# Designing an antibody Fv against a DUF4160 protein

Target, a DUF4160 domain-containing protein from *Longimicrobium*: MPVVLREDGWKFVIYPNDHPPPHVHVRRAGGIRVKVLLPHSGESVRIVWFRDGPPLEAARAGLLVEKHADVLLAAWERIHGLP

Starting Fv: VH: QVQLKQSGAELMKPGASVKISCKATGYTFTSYIMEWVKQRPGHGLEWIGEIEPGDGERNYNEKFKGKATLTADTSSNTAYMQLSSLTSEDSAVYYCARKDFYVRGGTLRAAIDFWGQGTSVTVSS VL: DIQLTQSPASLSASVGETVTITCRASGNVYNFLAWYQQKQGKSPQLLVYNANILRDGVPSRFSGSGSGTQYSLKINSLQPEDFGNYYCQHLYSPDSTFGGGTKLELK

This is the structural model for those sequences.
């Protein structure tokens, strides 16, 4: 599993074979799975879908993506080329 | 401007299948879930299911499993719903609609913010 | 599954009146509650989401309120264009449901 970031039991995964738009899969062990679009400057964090957890945890995943947006966007670009 | 344009009205015989299209313009098709909703005359709105167009992940209302099949074609930005084994109970207006989940002010916001114009399906008895 | 009971099923009012439509959920939906307007022959249009957030472009005479299992849509000073059908919907779980609708008619 191509984990590009870890924080407080959360894993941030960018698959090499995923297609645009730039996104990250955010997971917690034995729990929620969230697909989150990587925001550009000034954009709201958009969640494509979430599974196996409550909406409050999905919101937390989205906030973590917002916090690490620059690092995650750079990781997407390294793995897939420019967006 | 976001638009969802659905295919035209259908008059069908019992037992047939019909495929309804929903063409999306004005936004990135693969960034949003597409919802499908049924409305029978004199009845309210009923959720059929949803599809994530980018990876084809689907969720169905249990009532519609085996009845409805959702697909998407990202090359044409078009979502589809096929209804099989039609009966008079399938006579309704069917809508596609865009679902948006986003985080603002520390909270998750959720809405179905744009709707197609609807497709009337009439199944003769 | 969470069910929504919407009331009243129909109501008649005059232009300029204030009306309130209610939506009761069989379980907590944590303000993941939306309101839609549907005019005759048209598709539904979003008015309010997350219980109390007004969609951009919707007139301020519309307002949503509530929490937990009880929610309301209030329309102040009705205008002729406000007559039609209104629906609530929850988006708390993957399986969403709609209320039964309220028909708002000119008296």
């Amino acid at each position: 599993m191509p984990v590009v970031l870890r924080e407080d039991g959360w894993k941030f995964v960018i698959y090499p074979n995923d297609h645009p738009p730039p996104h990250v899969h955010v997971r917690r062990a034995g729990g929620i799975r969230v697909k989150v679009l990587l925001p550009h400057s000034g954009e709201s964090v958009r969640i494509v879908w979430f599974r196996d957890g409550p909406p409050l945890e999905a919101a937390r995943a989205g906030l973590l993506v917002e916090k690490h947006a620059d690092v995650l966007l750079a990781a997407w670009e390294r793995i897939h080329g420019l967006p | 401007q976001v638009q969802l344009k659905q295919s035209g009205a259908e008059l069908m015989k019992p037992g047939a299948s019909v495929k309804i299209s929903c063409k999306a313009t004005g936004y990135t098709f693969t960034s949003y879930i597409m919802e499908w909703v049924k409305q029978r005359p004199g009845h309210g709105l009923e959720w059929i299911g949803e599809i994530e167009p980018g990876d084809g992940e689907r969720n169905y209302n249990e009532k519609f499993k085996g009845k409805a099949t959702l697909t998407a074609d990202t090359s044409s930005n078009t979502a589809y719903m096929q209804l099989s084994s039609l009966t008079s109970e399938d006579s309704a207006v069917y809508y596609c609609a865009r679902k948006d989940f986003y985080v603002r002010g520390g909270t998750l916001r959720a809405a179905i913010d744009f709707w197609g114009q609807g497709t009337s399906v009439t199944v003769s008895s | 599954d969470i069910q929504l009971t919407q009331s009243p099923a129909s109501l008649s009012a005059s232009v300029g009146e204030t009306v309130t439509i209610t939506c009761r959920a069989s379980g907590n939906v944590y303000n993941f509650l939306a309101w839609y307007q549907q005019k005759q022959g048209k598709s539904p249009q979003l008015l309010v989401y997350n219980a109390n957030i007004l969609r951009d472009g919707v007139p301020s005479r519309f307002s949503g309120s509530g929490s937990g299992t009880q929610y309301s849509l209030k329309i102040n000073s009705l205008q002729p264009e406000d007559f039609g059908n209104y629906y609530c919907q929850h988006l708390y779980s993957p399986d969403s449901t709609f209320g039964g609708g309220t028909k708002l008619e000119l008296k």

The site centred on target residues Val45 to Phe50, a loop running into a strand. CDR-H3 bonded to this stretch backbone to backbone, VH Ile33 lay against target Val48 and Trp49, and acidic VH side chains paired with target Lys35 and Arg46. VL Phe32 and Tyr92 covered target Pro55 in a nearby helix.

Structures and outcomes were computed rather than measured, with binding changes reflecting how a prediction model rated each interface. Numbering is sequential along each chain. Every design was made from, and compared with, the best so far, called the template.

## The heavy-chain loops around target Lys35 and Arg46

VH p.Ile33Asp/p.Gly54Leu/p.Glu57Lys scored far below the template. The model could not place this Fv reliably, so its new contacts were unknown. The edits put a charge where VH Ile33 had met hydrophobic target residues, enlarged a glycine that made a backbone hydrogen bond to target His19, and set a lysine near target Arg51. Any of these could have hurt.

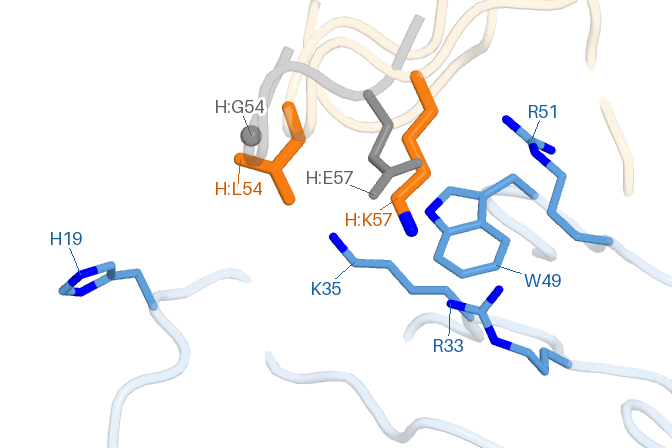
VH p.Glu57Lys and p.Gly54Leu, with old side chains in gray, new ones in orange, and target His19, Arg33, Lys35, Trp49 and Arg51 in blue. In every panel, a dashed line is a polar contact in that particular model; the discussion ignores those that don't recur across predictions.

VH p.Ser31Asp/p.Asp55Ile/p.Val103Ala scored level with the template. VH positions 52 and 55 lost their salt bridges to target Lys35, but VH Glu57 formed one, perhaps compensating. VH Ile55 rested on target His23, while VH Asp31 stayed peripheral. VH Ala103 no longer reached target Leu63 but kept its backbone bond to target Val45.

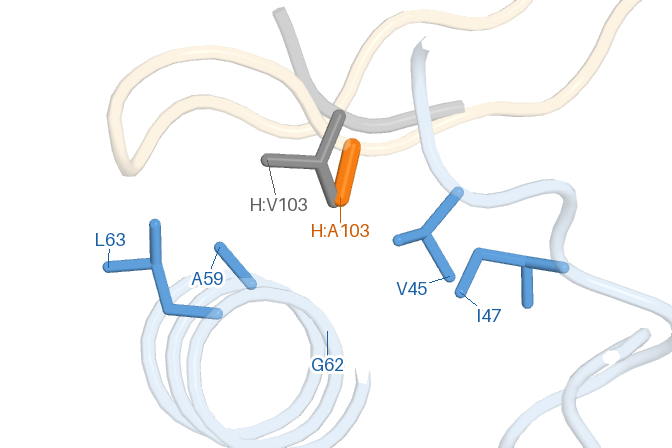
VH p.Val103Ala among target Val45, Ile47, Ala59, Gly62 and Leu63.

VH p.Tyr32Val/p.Tyr102Phe with VL p.Tyr92Arg left the score about unchanged. VH Val32 gave up the tyrosine's hydrogen bond and packing with target Arg46, and VL Arg92 let go of target Pro55. Possibly offsetting this, VH Phe102 settled against target Arg46, VH Ser31 met target Leu37, and VH Glu52 hydrogen-bonded to target Trp49.

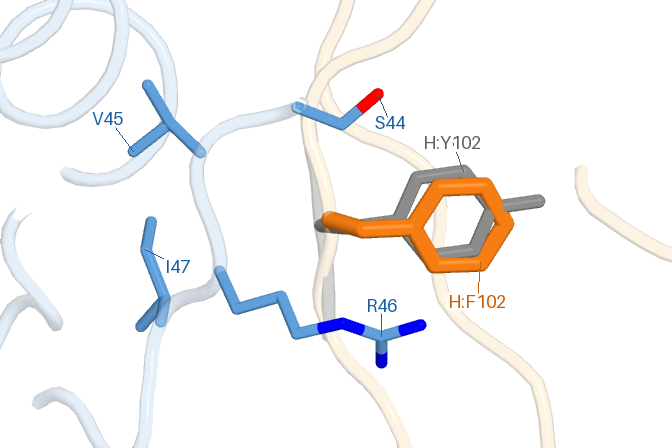
VH p.Tyr102Phe beside target Ser44, Val45, Arg46 and Ile47.

VH p.Asp100Pro was predicted neither to stabilize nor to destabilize the complex. Proline removed this CDR-H3 position's salt bridge to target Arg46. However, VH Ser31 and Tyr102 engaged that arginine and VH Glu50 paired with target Arg51, suggesting that the bridge was replaceable.

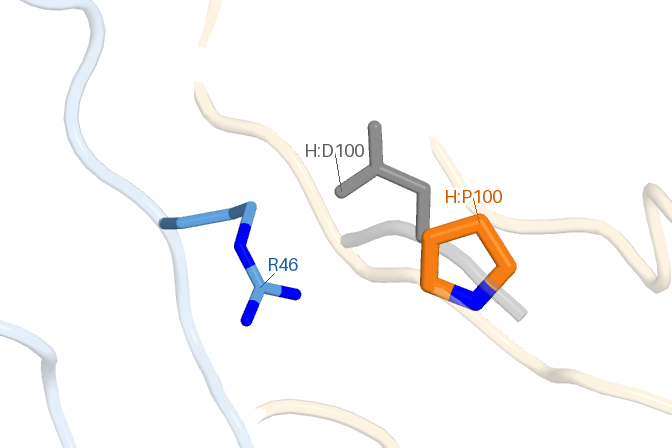
VH p.Asp100Pro next to target Arg46.

With VH p.Arg104Asp, the score held steady. The arginine had only grazed target Ser44, and the aspartate found no lasting partner, so charge seemed to matter little at this CDR-H3 position.

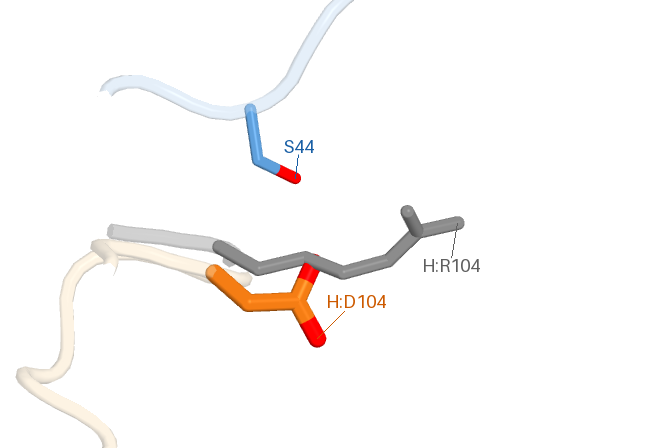
VH p.Arg104Asp near target Ser44.

VH p.Glu52Asn/p.Phe101Val with VL p.Tyr92Lys was predicted to destabilize the complex greatly. No dependable arrangement emerged. The edits removed a charge paired with target Lys35, an aromatic ring lying on target Ile47 and Phe50, and another on target Pro55. Because a positive charge at VL position 92 had already been tolerated, the VH edits were the likelier causes, though neither was isolated.

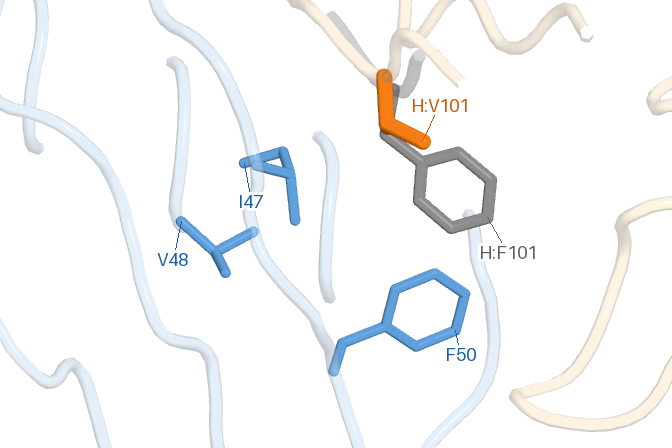
VH p.Phe101Val with target Ile47, Val48 and Phe50.

VH p.Arg104Pro was inferior by the score, and its binding mode was uncertain. Losing the faint contact with target Ser44 hardly explained this, since aspartate had been accepted here. Proline restricts the backbone and lacks an amide hydrogen, so it may have distorted the loop beside VH Val103, which bonded to target Val45.

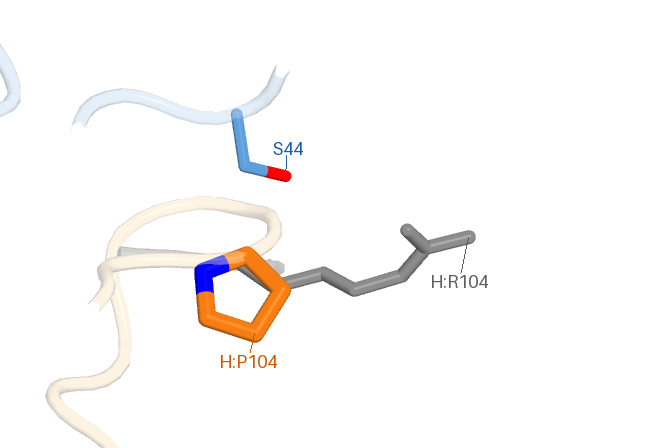
VH p.Arg104Pro near target Ser44.

VH p.Asn59Glu scored on a par with the template. Where the CDR-H2 asparagine had merely brushed target Arg51, glutamate packed against it and formed a salt bridge. VH Leu108 also reached target Ile47. A complementary charge pair thus brought no predicted gain, perhaps because pairing charges costs them favourable interactions with water.

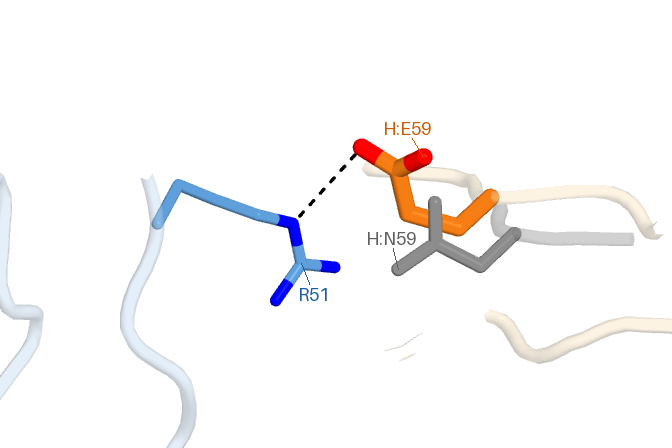
VH p.Asn59Glu beside target Arg51.

VH p.Tyr32Glu scored below the template. An acid might seem a natural partner for target Arg46, which the CDR-H1 tyrosine had leaned on and hydrogen-bonded, yet the model found no convincing complex. Valine had been tolerated here alongside other edits, so the new charge may have mattered more than the missing ring. The starting Fv remained the template.

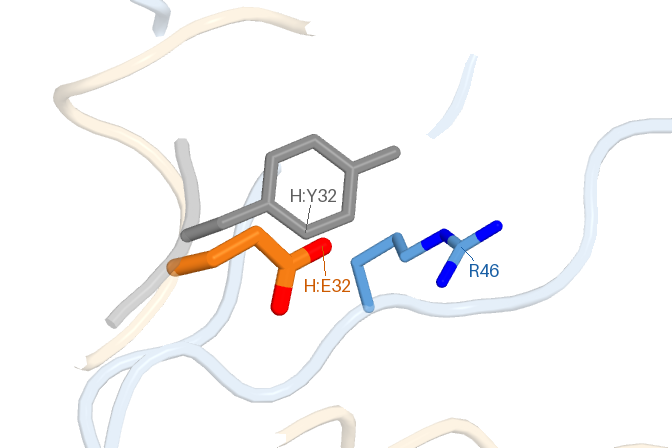
VH p.Tyr32Glu next to target Arg46.

## CDR-H3 and CDR-L3 around target Phe50 and Pro55

VH p.Phe101Met scored far above the template and replaced it. Methionine preserved the backbone bond to target Ile47 and the packing on target Ile47 and Phe50, and it additionally reached target Trp49. Its flexible, unbranched side chain probably followed this hydrophobic surface better than a rigid ring. The gain came even though VH Tyr32 lost its hydrogen bond to target Arg46.

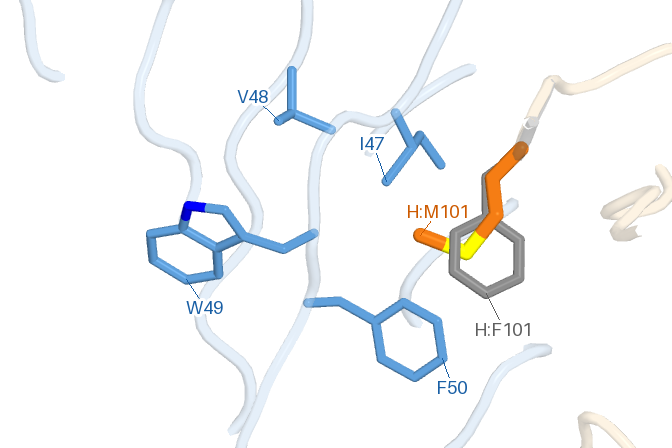
VH p.Phe101Met with target Ile47, Val48, Trp49 and Phe50.

VL p.Tyr92Trp made no appreciable difference to the score. The larger ring spanned target Pro54 as well as Pro55. Aromatic rings often stack well on prolines, but the wider coverage earned nothing here.

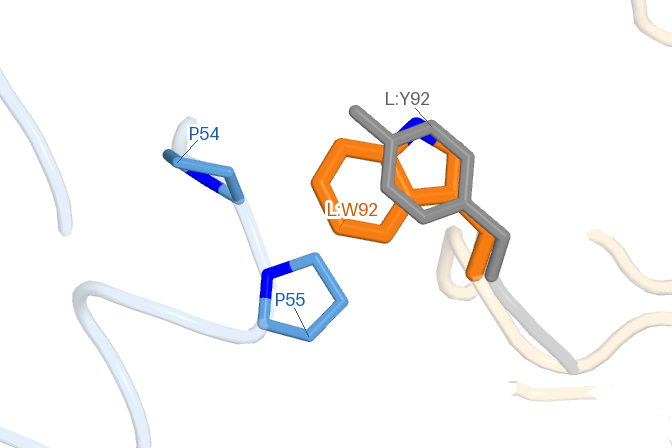
VL p.Tyr92Trp beside target Pro54 and Pro55.

VL p.Tyr92Gln roughly matched the template by the score. Glutamine only skimmed target Phe50 and Pro55, while VL Pro94 met target Arg51 and VH Tyr32 regained its bond to target Arg46. A ring therefore appeared optional at VL position 92, although the template kept its tyrosine.

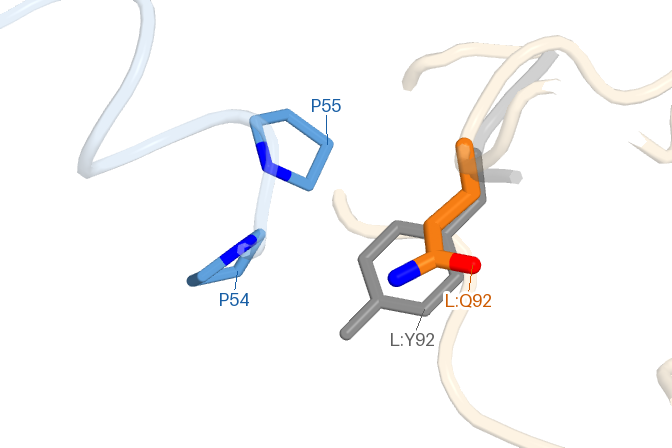
VL p.Tyr92Gln beside target Pro54 and Pro55.

## The flanks near target His19 and Arg51

VH p.Ser31Asn/p.Gly54Leu/p.Asp55Tyr was predicted to destabilize the complex. VH Asn31 and Leu54 turned glancing contacts into packing on target Leu37 and His19, respectively. VH Tyr55 hydrogen-bonded to target Asp18 but forfeited the aspartate's salt bridge to target Lys35 and hydrogen bond to target Trp49. That exchange may have been costly, with no replacement bridge like the one seen in the VH Ile55 design. Leucine may also have strained a loop shaped around glycine.

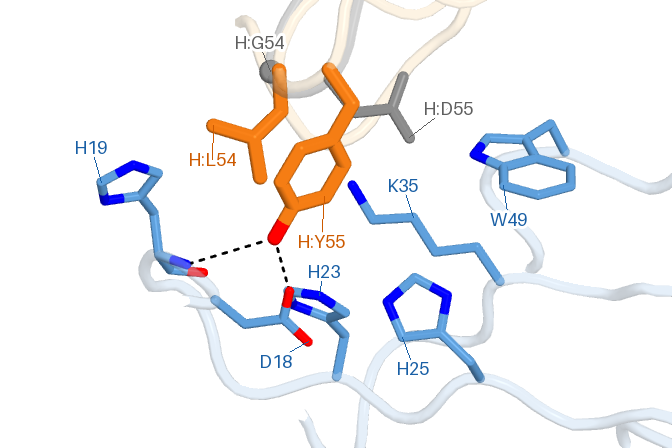
VH p.Asp55Tyr and p.Gly54Leu among target Asp18, His19, His23, His25, Lys35 and Trp49.

VL p.Pro94Gly was superior by the score and joined VH Met101 in the template. Neither residue at this CDR-L3 position held a steady target contact, so the effect was probably indirect. Freeing the backbone may have let its neighbours settle: VL Tyr92 now lay against target Phe50, and VL Ser93 hydrogen-bonded to that residue's backbone. VH Ile33 meanwhile shifted its packing from target Trp49 to Val48.

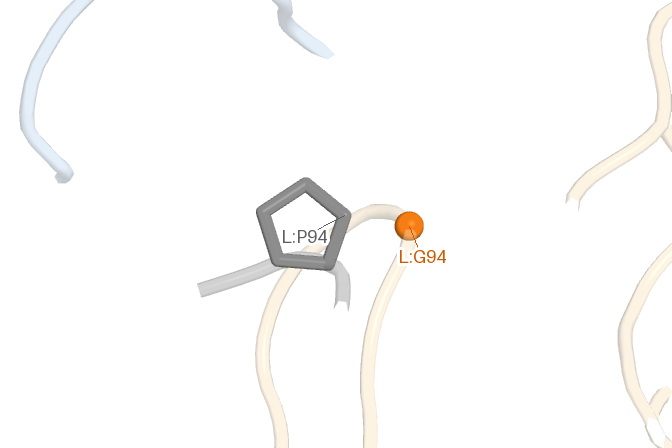
VL p.Pro94Gly, with no target residue near enough to be drawn.

## The heavy chain from target Trp49 to Pro20

VH p.Tyr32Phe/p.Glu52Asp/p.Tyr102Trp was predicted to stabilize the complex, and all three edits were carried forward. VH Phe32 still lay on target Arg46, without a hydroxyl to bond to it. The shorter VH Asp52 kept the bridge to target Lys35, left target Val48 and added a hydrogen bond to target Trp49. VH Trp102 retained contact with target Ser44 but not Arg46, and VL Ser93 gained a hydrogen bond to target Arg51. A better-placed carboxylate was one plausible explanation, but no single edit could be credited.

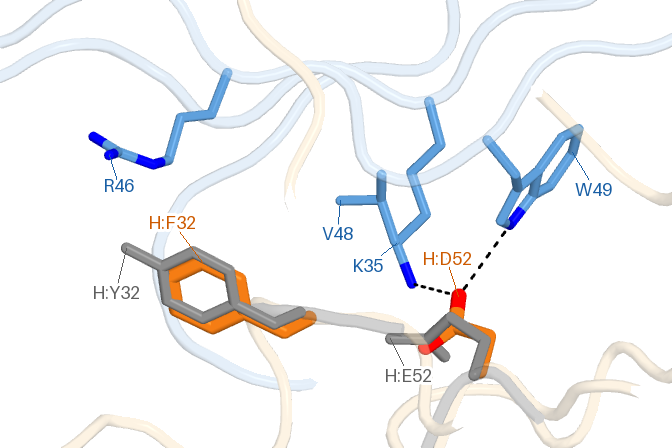
VH p.Glu52Asp and p.Tyr32Phe with target Lys35, Arg46, Val48 and Trp49.

VH p.Thr30Ala scored about the same as the template and was not kept. Alanine could not make threonine's hydrogen bond to the backbone of target Pro20, and VH Trp102 came away from target Ser44. Both contacts apparently contributed little.

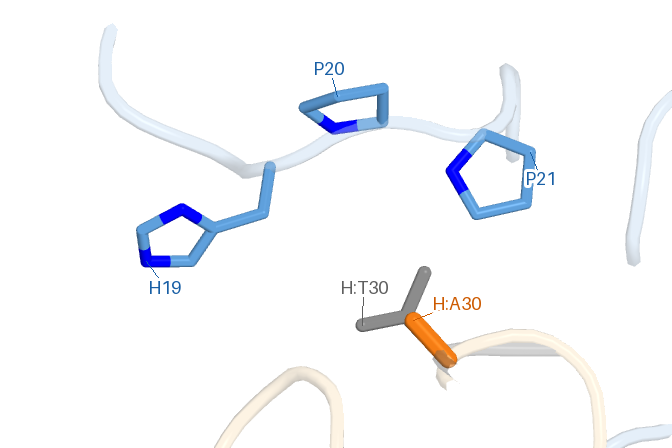
VH p.Thr30Ala near target His19, Pro20 and Pro21.

## The interface as a whole

The best design combined VH p.Tyr32Phe/p.Glu52Asp/p.Phe101Met/p.Tyr102Trp with VL p.Pro94Gly. It scored far above the starting Fv, and its interface was modelled with confidence.

Its sequence: VH: QVQLKQSGAELMKPGASVKISCKATGYTFTSFIMEWVKQRPGHGLEWIGEIDPGDGERNYNEKFKGKATLTADTSSNTAYMQLSSLTSEDSAVYYCARKDMWVRGGTLRAAIDFWGQGTSVTVSS VL: DIQLTQSPASLSASVGETVTITCRASGNVYNFLAWYQQKQGKSPQLLVYNANILRDGVPSRFSGSGSGTQYSLKINSLQPEDFGNYYCQHLYSGDSTFGGGTKLELK

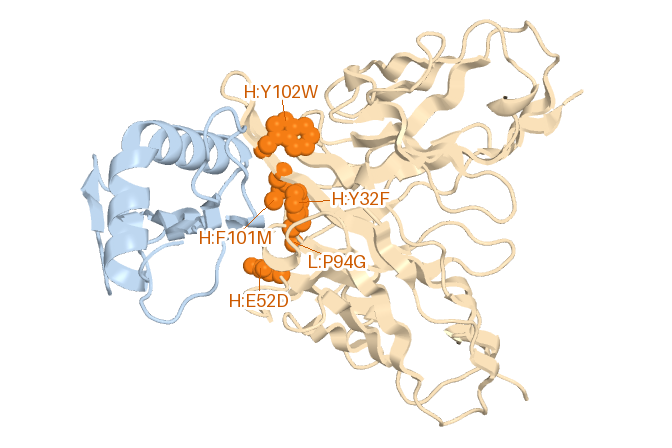
The final complex, with the target in pale blue, the Fv in pale orange and side chains that differ from the start as orange spheres.

The predictions favoured a CDR-H3 that paired its backbone with target Ile47 and Val45 through VH positions 101 and 103. Methionine at VH position 101, spanning target Ile47, Trp49 and Phe50, gave the clearest gain, with hydrophobic VH Ile33 and Leu108 covering the same strand. Around this core, the preferred design placed aspartates at VH positions 52 and 55 against target Lys35, and an uncharged ring at VH position 32 against target Arg46. Glycine was favoured at VL position 94, apparently helping CDR-L3 reach target Phe50.

The predictions argued against glutamate at VH position 32 and proline at VH position 104. VH Asp33, Asn52, Leu54, Tyr55 and Val101 were also suspect, though tested only in combinations. VH positions 30, 59 and 100 and VL position 92 tolerated change, and extra contacts at VH 59 or VL 92 did not by themselves improve predicted binding.